Notebook on a minibinder for a DUF2258 domain-containing protein

The target was a DUF2258 domain-containing protein from the TACK group of archaea; the chain used may be one domain of a larger protein.

Target sequence: MPTLNTGLTISGGYSDKVRKTLFAQLAGSVKSGSLDSKEVARAVAELNQTLYKILVEKLKTGKGDVVRIRIDYDASEGNVKWLWKTLKIEFFKRTPDEEIGRTVDEALAELGKI

The binder was a small protein of 83 residues, built largely from β-strands.

Starting binder sequence: GEKLEFIEIPGVEPKKWYGLFVLVVDANYRDEKGDLNWAFIYLDEKEKKVLSVTLMDKDTGEERDVDNFDYDEVMANVEEAQQ

Folding the sequences together gives this model.
């Protein structure tokens, strides 16, 4: 059972990571003729459109947040079937820069660096 | 190889990208070395610009960004593939 796994990626680049990962994973199947490259492109578009609704519209991820996307698929019958119930998303929200900056300044002052 | 060429275009996907509308072209592309690549081409149709191109070698999976693709040439191939 193959799995598409983006690893940790910037949310603004999720669709590029999905595209590259699936084309790389299925390159051998396309070369052997068991899978049409048009079907790979179709499957990428389907997943990325679904992920847009989830990541951007529902979860409202910021462009600089971090996500990891995992989903199993079946490519054994000349098409790519996403196993939607296996879709797992990890979402890591960025701490605001102002909050981080204050903490950094406080620590540096406490340590006598400023 | 001897000639840069688009071999086929498996996919053309319009999408929204954080306030930008782009066209994403998935291409099977032969480069100057004669190697077969996937080319993932991001276009701004409104401004008629190539935003980025990533080539991925079909045998090794090696990726590189390139900046030598021409918008009009890419779109001519897209239009031909859609017929």
């Amino acid at each position: 059972m193959p799995t598409l796994n983006t690893g940790l990626t910037i949310s603004g680049g999720y669709s590029d990571k999905v595209r590259k990962t699936l084309f790389a994973q299925l390159a051998g199947s396309v070369k052997s003729g068991s899978l049409d490259s048009k079907e790979v492109a179709r499957a990428v578009a389907e997943l990325n459109q679904t992920l847009y609704k989830i990541l951007v519209e529902k979860l409202k991820t910021g462009k600089g947040d971090v996500v990891r996307i995992r989903i199993d698929y079946d490519a054994s019958e000349g098409n790519v079937k996403w196993l939607w119930k296996t879709l797992k998303i990890e979402f890591f929200k960025r701490t605001p820069d102002e909050e981080i900056g204050r903490t950094v300044d406080e620590a540096l002052a406490e340590l006598g660096k400023i | 190889g001897e000639k840069l060429e688009f071999i086929e275009i498996p996919g053309v996907e319009p999408k929204k990208w954080y306030g930008l509308f782009v066209l994403v072209v998935d291409a099977n592309y032969r480069d100057e070395k004669g190697d077969l690549n996937w080319a993932f081409i991001y276009l701004d149709e409104k401004e008629k610009k190539v935003l980025s191109v990533t080539l991925m070698d079909k045998d090794t999976g090696e990726e590189r960004d390139v900046d030598n693709f021409d918008y009009d040439e890419v779109m001519a191939n897209v239009e031909e593939a859609q017929q």

The site on the target was mostly helical. Its helices offered small or greasy residues (F23, A24, A27, V30, A41, A45) set among basic ones (R19, K20, K31, K38), with polar S37, N48, Q49 and Y52 nearby. Two loops, S11 to G12 and T61 to K63, formed one edge. The starting binder laid W38, F40 and M56 over the greasy part and placed acids near several of the basic residues. Structures and outcomes alike were computed, never measured: each judgment of binding rested on how the interface scored in a predicted structure. Changes were tried on the best design so far, called the parent sequence.

The first variant carried G to L at position 11, on the binder's first strand. G11 had only grazed target A41. It was the G to L variant whose binding was assessed here, and that binding was predicted to be weaker than that of the parent sequence, which was kept. The model settled on no reliable placement, so no new contacts could be read. A likely reason is size: leucine needs room that glycine does not.

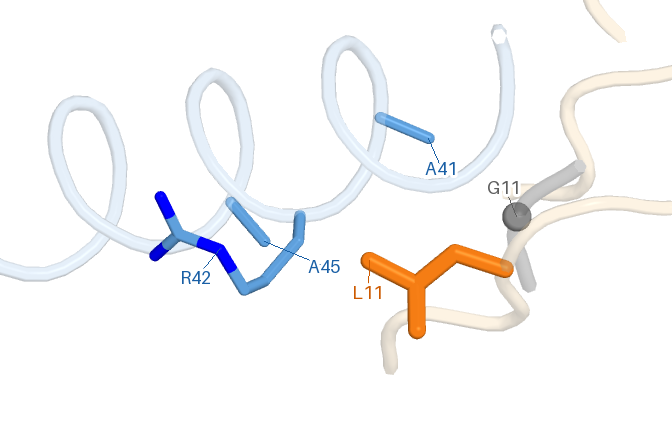
Close-up of G to L at binder position 11, with the old residue gray, the new one orange and target A41, R42 and A45 blue. These views use one predicted model apiece and draw its polar contacts as dashes; the text counts only contacts that most of the models share.

The next variant combined M to R at position 56 with E to A at position 63. Binder M56 had rested against target F23 and A24, while E63 had paired its charge with target K20. The pair of changes was best thought of as a predicted downgrade to binding, and neither was carried forward. The new contacts could not be resolved. Arginine put a positive charge near target K20 and alanine removed a negative one, so charge may explain the result, though the two effects were not separated.

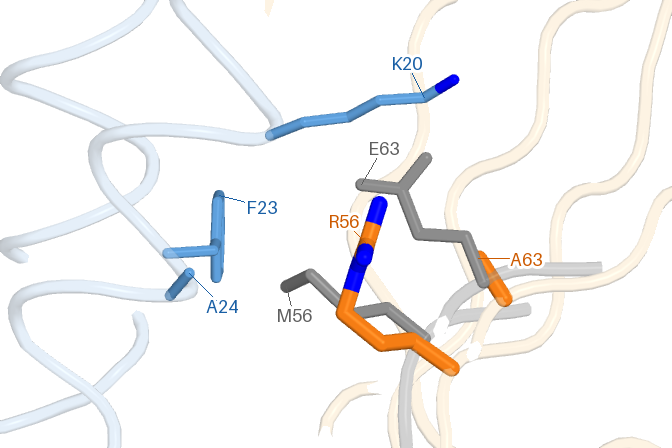
M to R at position 56 and E to A at position 63, laid onto the earlier design's pose, with target K20, F23 and A24.

Another double variant had V to F at position 24 and E to D at position 63. V24, on the second strand, had touched target R19, and E63 had held its salt bridge to target K20. The effect of the two changes on predicted binding was negative, and the parent sequence stayed in place. With no dependable pose, the contacts did not show which change was responsible. Aspartate keeps the charge but is shorter, and phenylalanine is much bulkier than valine; either could have mattered.

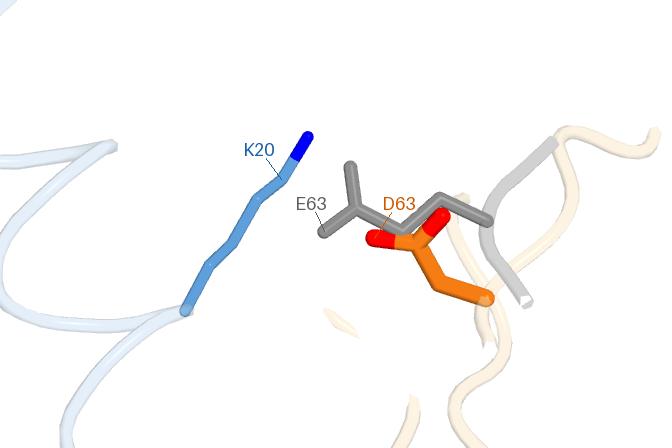
Close-up of E to D at binder position 63, with target K20.

At position 16 on the first strand, K was changed to Y. K16 had lain along target Y52. Given K to Y, the model expected binding that was diminished, so K16 was retained. The variant's position on the target was too uncertain to interpret. An aromatic might have been expected to suit a tyrosine neighbor, and the contacts do not explain why it did not.

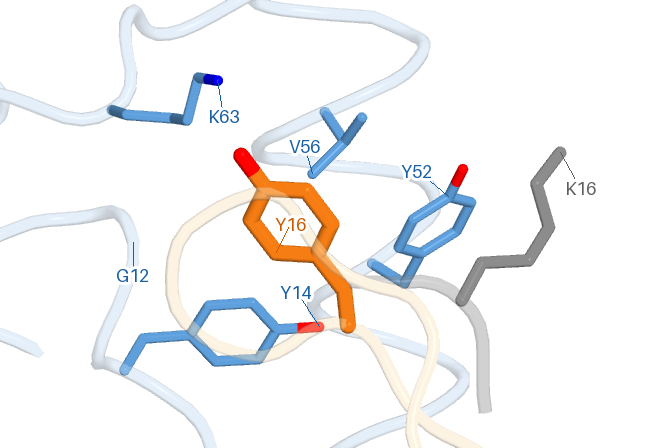
Close-up of K to Y at binder position 16, with target G12, Y14, Y52, V56 and K63.

Next came E to F at position 13, also on the first strand. E13 had formed a salt bridge with target R19 and touched A45. It was the E to F variant whose binding was assessed, and that binding was predicted to be weaker than the parent's; E13 remained. No trustworthy new contacts emerged. Phenylalanine carries no charge to answer R19, which is the probable cost.

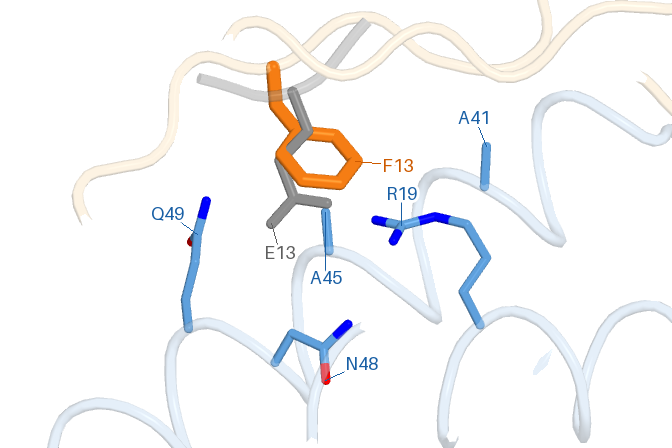
Close-up of E to F at binder position 13, with target R19, A41, A45, N48 and Q49.

A further pair was Y to F at position 18, in a loop, and M to L at position 56. Y18 had made a hydrogen bond to target S11 and lain against G12 and K63; M56 had covered F23 and A24. Think of this pair as a downgrade to predicted binding, and neither change was adopted. The model gave no clear docking from which to judge them. Phenylalanine lacks the hydroxyl that tyrosine used for hydrogen bonding, a plausible loss, but the leucine may have contributed too.

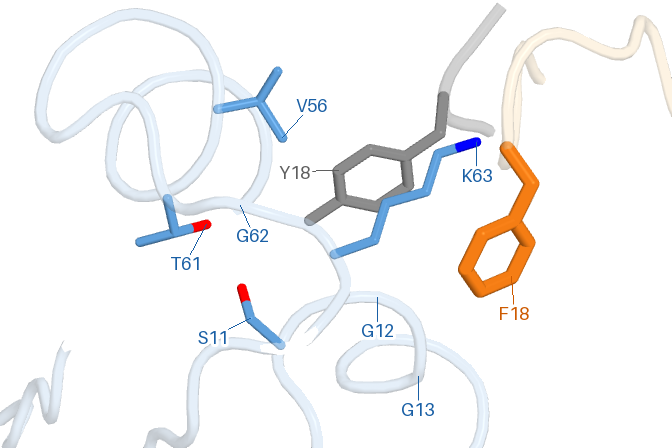
Close-up of Y to F at binder position 18, with target S11, G12, G13, V56, T61, G62 and K63.

The following variant joined K to F at position 16 with F to Y at position 40. K16 had lain along target Y52, and F40, on the third strand, had touched R19, K20 and F23. The effect on predicted binding was negative, leaving the parent sequence unchanged. Its interface could not be read with confidence. Tyrosine adds a polar hydroxyl to a ring that had sat partly against F23, and position 16 again lost its charge; the share of each is unknown.

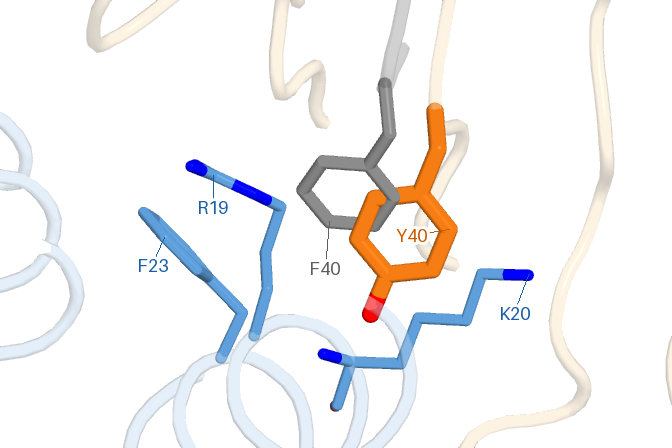
Close-up of F to Y at binder position 40, with target R19, K20 and F23.

At position 8, near the start of the first strand, E was changed to Q. E8 had made a hydrogen bond to target S37. Given E to Q, the model expected diminished binding, and E8 was kept. The variant had no well-defined place on the target. Glutamine can still hydrogen bond but is neutral, so losing a negative charge near target K38 may have been the drawback.

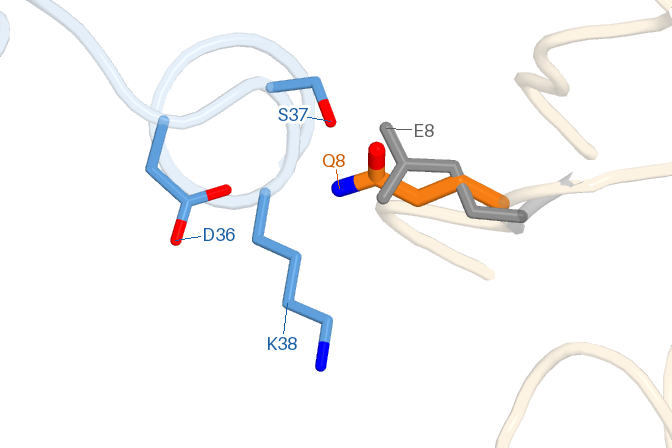
E to Q at binder position 8, laid onto the earlier design's pose, with target D36, S37 and K38.

Position 40 was then tested alone, with F to N. F40 had covered target R19, K20 and F23. It was the F to N variant whose binding was assessed, and that binding was predicted to be weaker than the parent's, so F40 stayed. Again no firm contacts could be assigned. Asparagine is small and polar, a poor replacement for an aromatic ring beside F23.

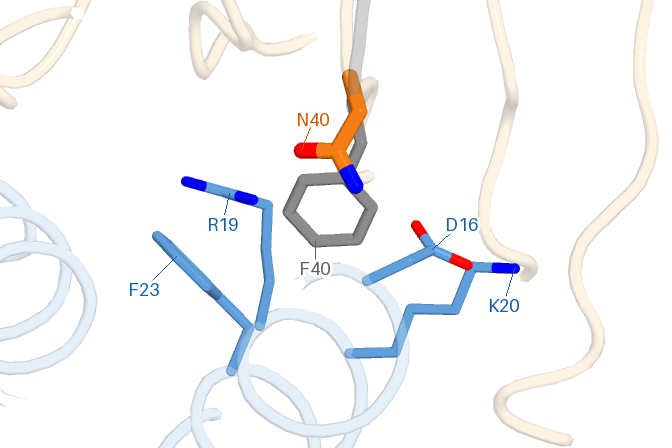
F to N at binder position 40, laid onto the earlier design's pose, with target D16, R19, K20 and F23.

Next, K to E at position 15 was paired with K to R at position 58. K15, on the first strand, had a hydrogen bond to target S15 but sat close to R19, which has the same charge. K58, in a loop, had only brushed A27. Think of this pair as a large upgrade to predicted binding; both changes entered the new parent sequence. E15 kept the bond to S15 and gained a salt bridge with R19, while R58 made only slight contact with A27 and V30. Elsewhere, W17 picked up a hydrogen bond to S15 and Y18 reached G62. Turning repulsion into attraction at R19 is the likeliest reason, although K58R was never tested apart from it.

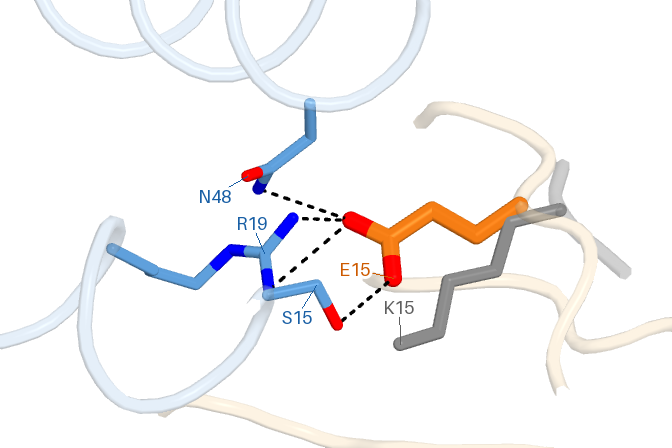
Close-up of K to E at binder position 15, with target S15, R19 and N48.

On this new parent, W was changed to L at position 38, on the third strand. W38 had spread over target F23, V30 and S37. The effect of W to L on predicted binding was negative, and W38 was retained. L38 held only F23; Y42 moved onto R19 and R58 onto K31, evidently without making up the difference. The smaller side chain probably left part of the surface uncovered.

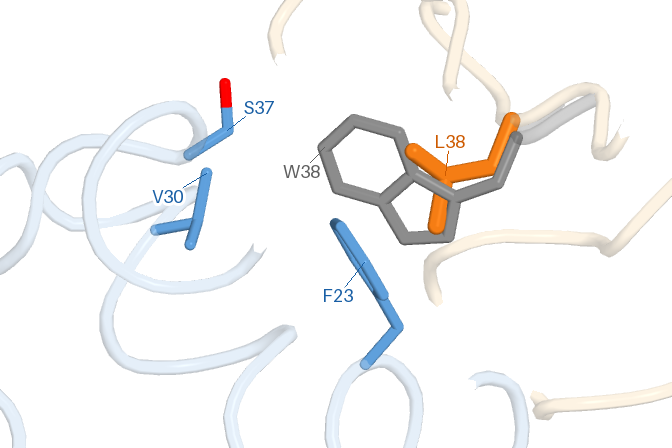
Close-up of W to L at binder position 38, with target F23, V30 and S37.

At position 61, on the fifth strand, G was changed to L. G61 had no lasting contact with the target. Given G to L, the model expected improved binding, and the change was carried forward. L61 now rested against target A24. A greasy side chain meeting a small greasy residue is a reasonable explanation.

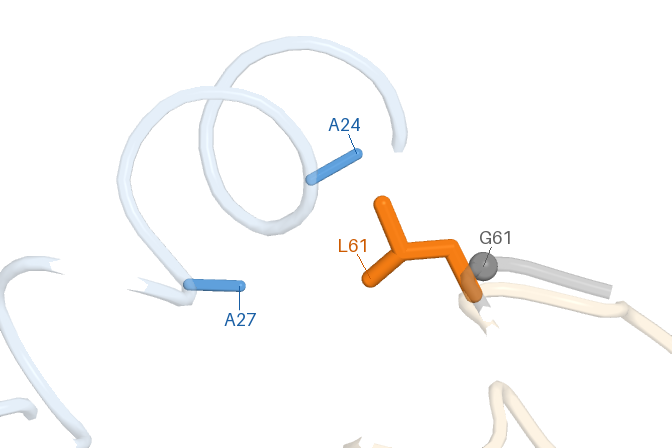
Close-up of G to L at binder position 61, with target A24 and A27.

W to N at position 17 followed, on the first strand. W17 had been hydrogen bonded to target S15. It was the W to N variant whose binding was assessed, and that binding was predicted to be weaker than that of the parent sequence, which kept W17. The binder shifted on the target, and N17 hydrogen bonded to K63 instead. One hydrogen bond had replaced another, so the loss more likely lay in the missing bulk of the tryptophan or in the shift itself.

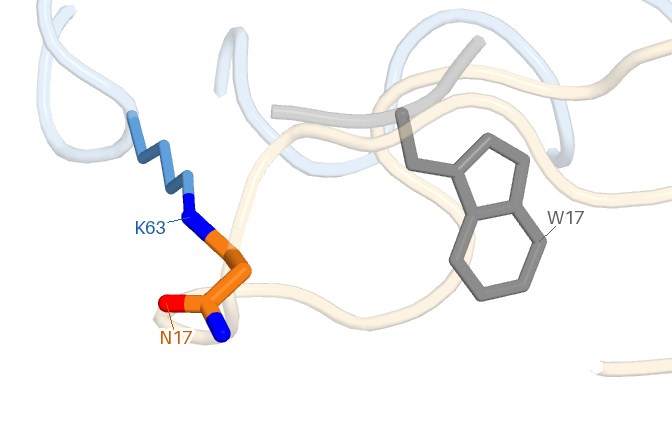
Close-up of W to N at binder position 17, with the old binder laid onto the new pose and target K63 shown.

At position 26, on the second strand, D was changed to Y. D26 had formed a salt bridge with target R19 and touched F23. Think of D to Y as a neutral change for predicted binding; D26 was kept. Y26 made a hydrogen bond to R19 and lay against R19, F23 and A41. E15 gained a hydrogen bond to N48 and W38 one to S37, while E8 lost its own to S37. The broader aromatic contact may have offset the lost charge pair.

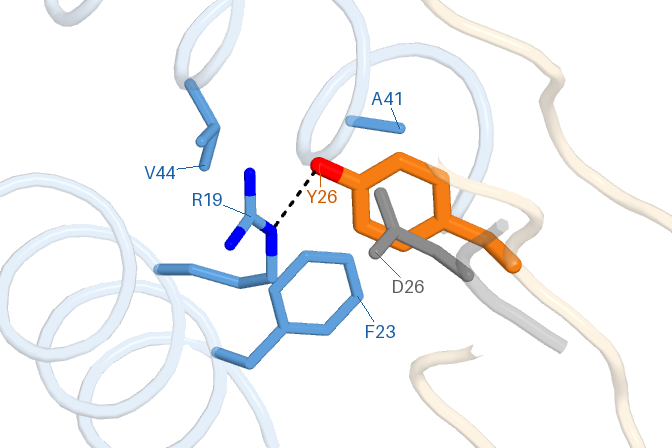
Close-up of D to Y at binder position 26, with target R19, F23, A41 and V44.

Two first-strand changes came together next: P to Y at position 10 and E to Q at position 15. P10 had touched target S37 and K38; E15 had bonded to S15 and paired with R19. The effect on predicted binding was neutral, and neither change was taken up. Y10 reached F23 and A41 as well as S37 and K38. Q15 kept the bond to S15 but, being neutral, lost the salt bridge. W38 gained a hydrogen bond to S37, while E8 lost its bond to S37, Y18 its bond to S11, and V24 its contact with R19. Gains at position 10 may have balanced losses at 15, but the pair cannot settle that.

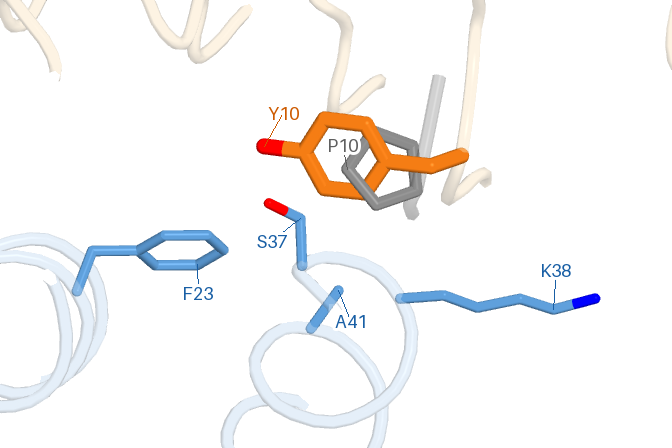
Close-up of P to Y at binder position 10, with target F23, S37, K38 and A41.

Position 18 was revisited with Y to V. In the current parent, Y18 hydrogen bonded to target S11 and T61 and touched S11, G12, V56, G62 and K63. Given Y to V, the model expected binding that was greatly diminished, so Y18 stayed. The binder shifted, and V18 only skimmed V56. Valine has neither the ring nor the hydroxyl that had engaged both target loops.

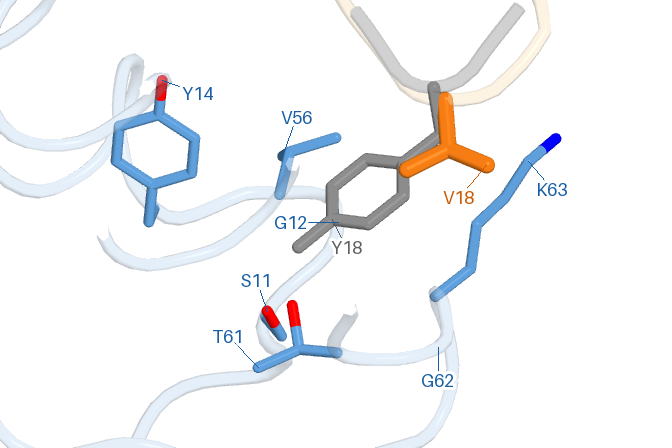
Close-up of Y to V at binder position 18, with target S11, G12, Y14, V56, T61, G62 and K63.

In the loop at position 59, D was changed to E. D59 had formed a salt bridge with target K31. It was the D to E variant whose binding was assessed, and that binding was predicted to be on par with the parent's; D59 was kept. E59 made the same salt bridge. Both side chains are acidic, and the extra length apparently mattered little.

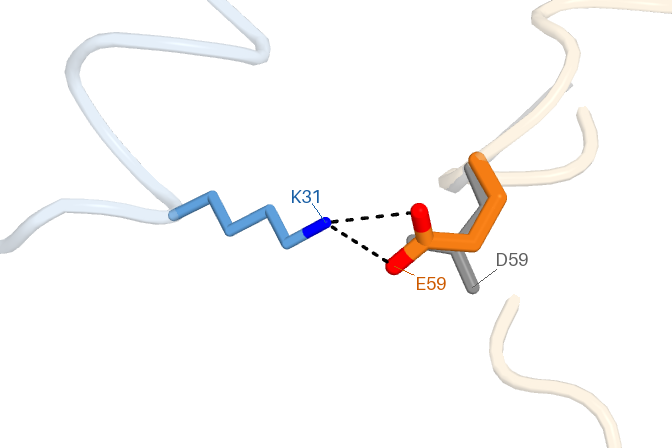
Close-up of D to E at binder position 59, with target K31.

Position 10 was tested by itself with P to L. P10 had touched target S37 and K38. Think of P to L as an upgrade to predicted binding, and L10 joined the parent sequence. L10 met the same two residues, so its own contacts do not explain the gain. Around it, E8 exchanged its bond to S37 for a salt bridge with K38, E13 gained a hydrogen bond to Q49, and Y18 now bonded to the backbone of S11. These nearby adjustments may have helped.

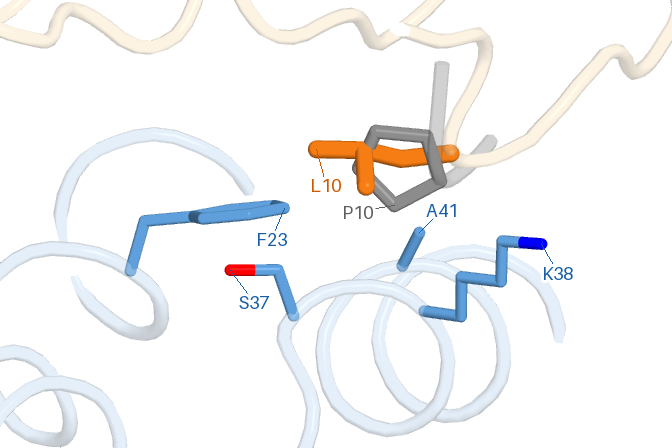
Close-up of P to L at binder position 10, with target F23, S37, K38 and A41.

L to M at position 61 was then tried on that parent. L61 had rested against target A24. The effect of L to M on predicted binding was neutral, and L61 was kept. M61 touched A24 and A27, but Y18 lost its bond to the backbone of S11. Both side chains are greasy and similar in size, which fits the small difference.

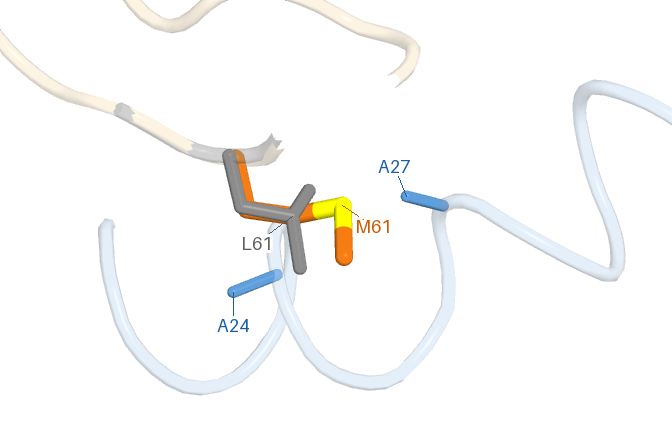
Close-up of L to M at binder position 61, with target A24 and A27.

The best design overall therefore carried K15E, K58R, G61L and P10L, and its binding was predicted to be far stronger than that of the starting binder.

Final binder sequence: GEKLEFIEILGVEPEKWYGLFVLVVDANYRDEKGDLNWAFIYLDEKEKKVLSVTLMDRDTLEERDVDNFDYDEVMANVEEAQQ

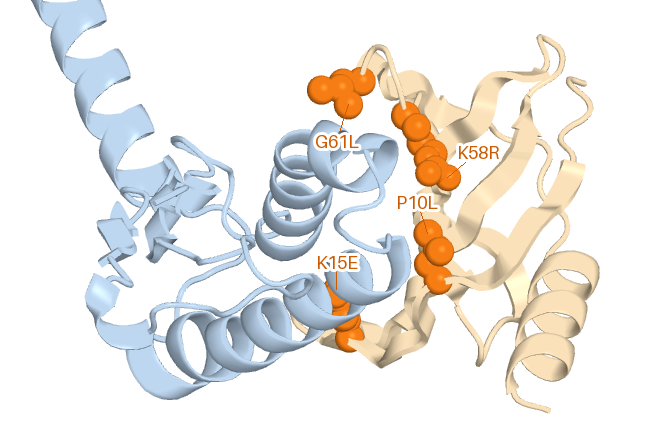
The whole final complex, with the target pale blue, the binder pale orange and the side chains that differ from the start shown as orange spheres.

What this target wants, as far as the predictions show, is a greasy center framed by well-placed charge. W38 and F40 carry much of that center, over F23 and its neighbors. They favor large aromatics: leucine at 38 and asparagine at 40 were both predicted to be weaker. M56 also sits there, but its replacements were tested only in pairs. At 61, leucine or methionine suits the small A24 better than glycine did. Position 10 favors leucine over proline, for reasons its direct contacts do not reveal.

Around the center, the basic target residues favor acids. E13 and D26 face R19, E8 lies near K38, and D59 faces K31, where glutamate serves equally well. Tyrosine can stand in for D26, so that acid is not essential. At 15, glutamate beside R19 is the likely source of the largest predicted gain, with the doubt that K58R came with it; glutamine there was tolerated alongside P10Y. E63 near K20 looks useful, but was never tested alone.

At the loop edge, the predictions favor keeping Y18, whose ring and hydroxyl meet both target loops, and W17 beside it. K16 is best left alone, since tyrosine was predicted to be weaker there and phenylalanine did no better in a pair. The changes to avoid are added bulk at G11, lost aromatic surface at 38 or 40, a small side chain at 18, and positive charge set against R19 or K20.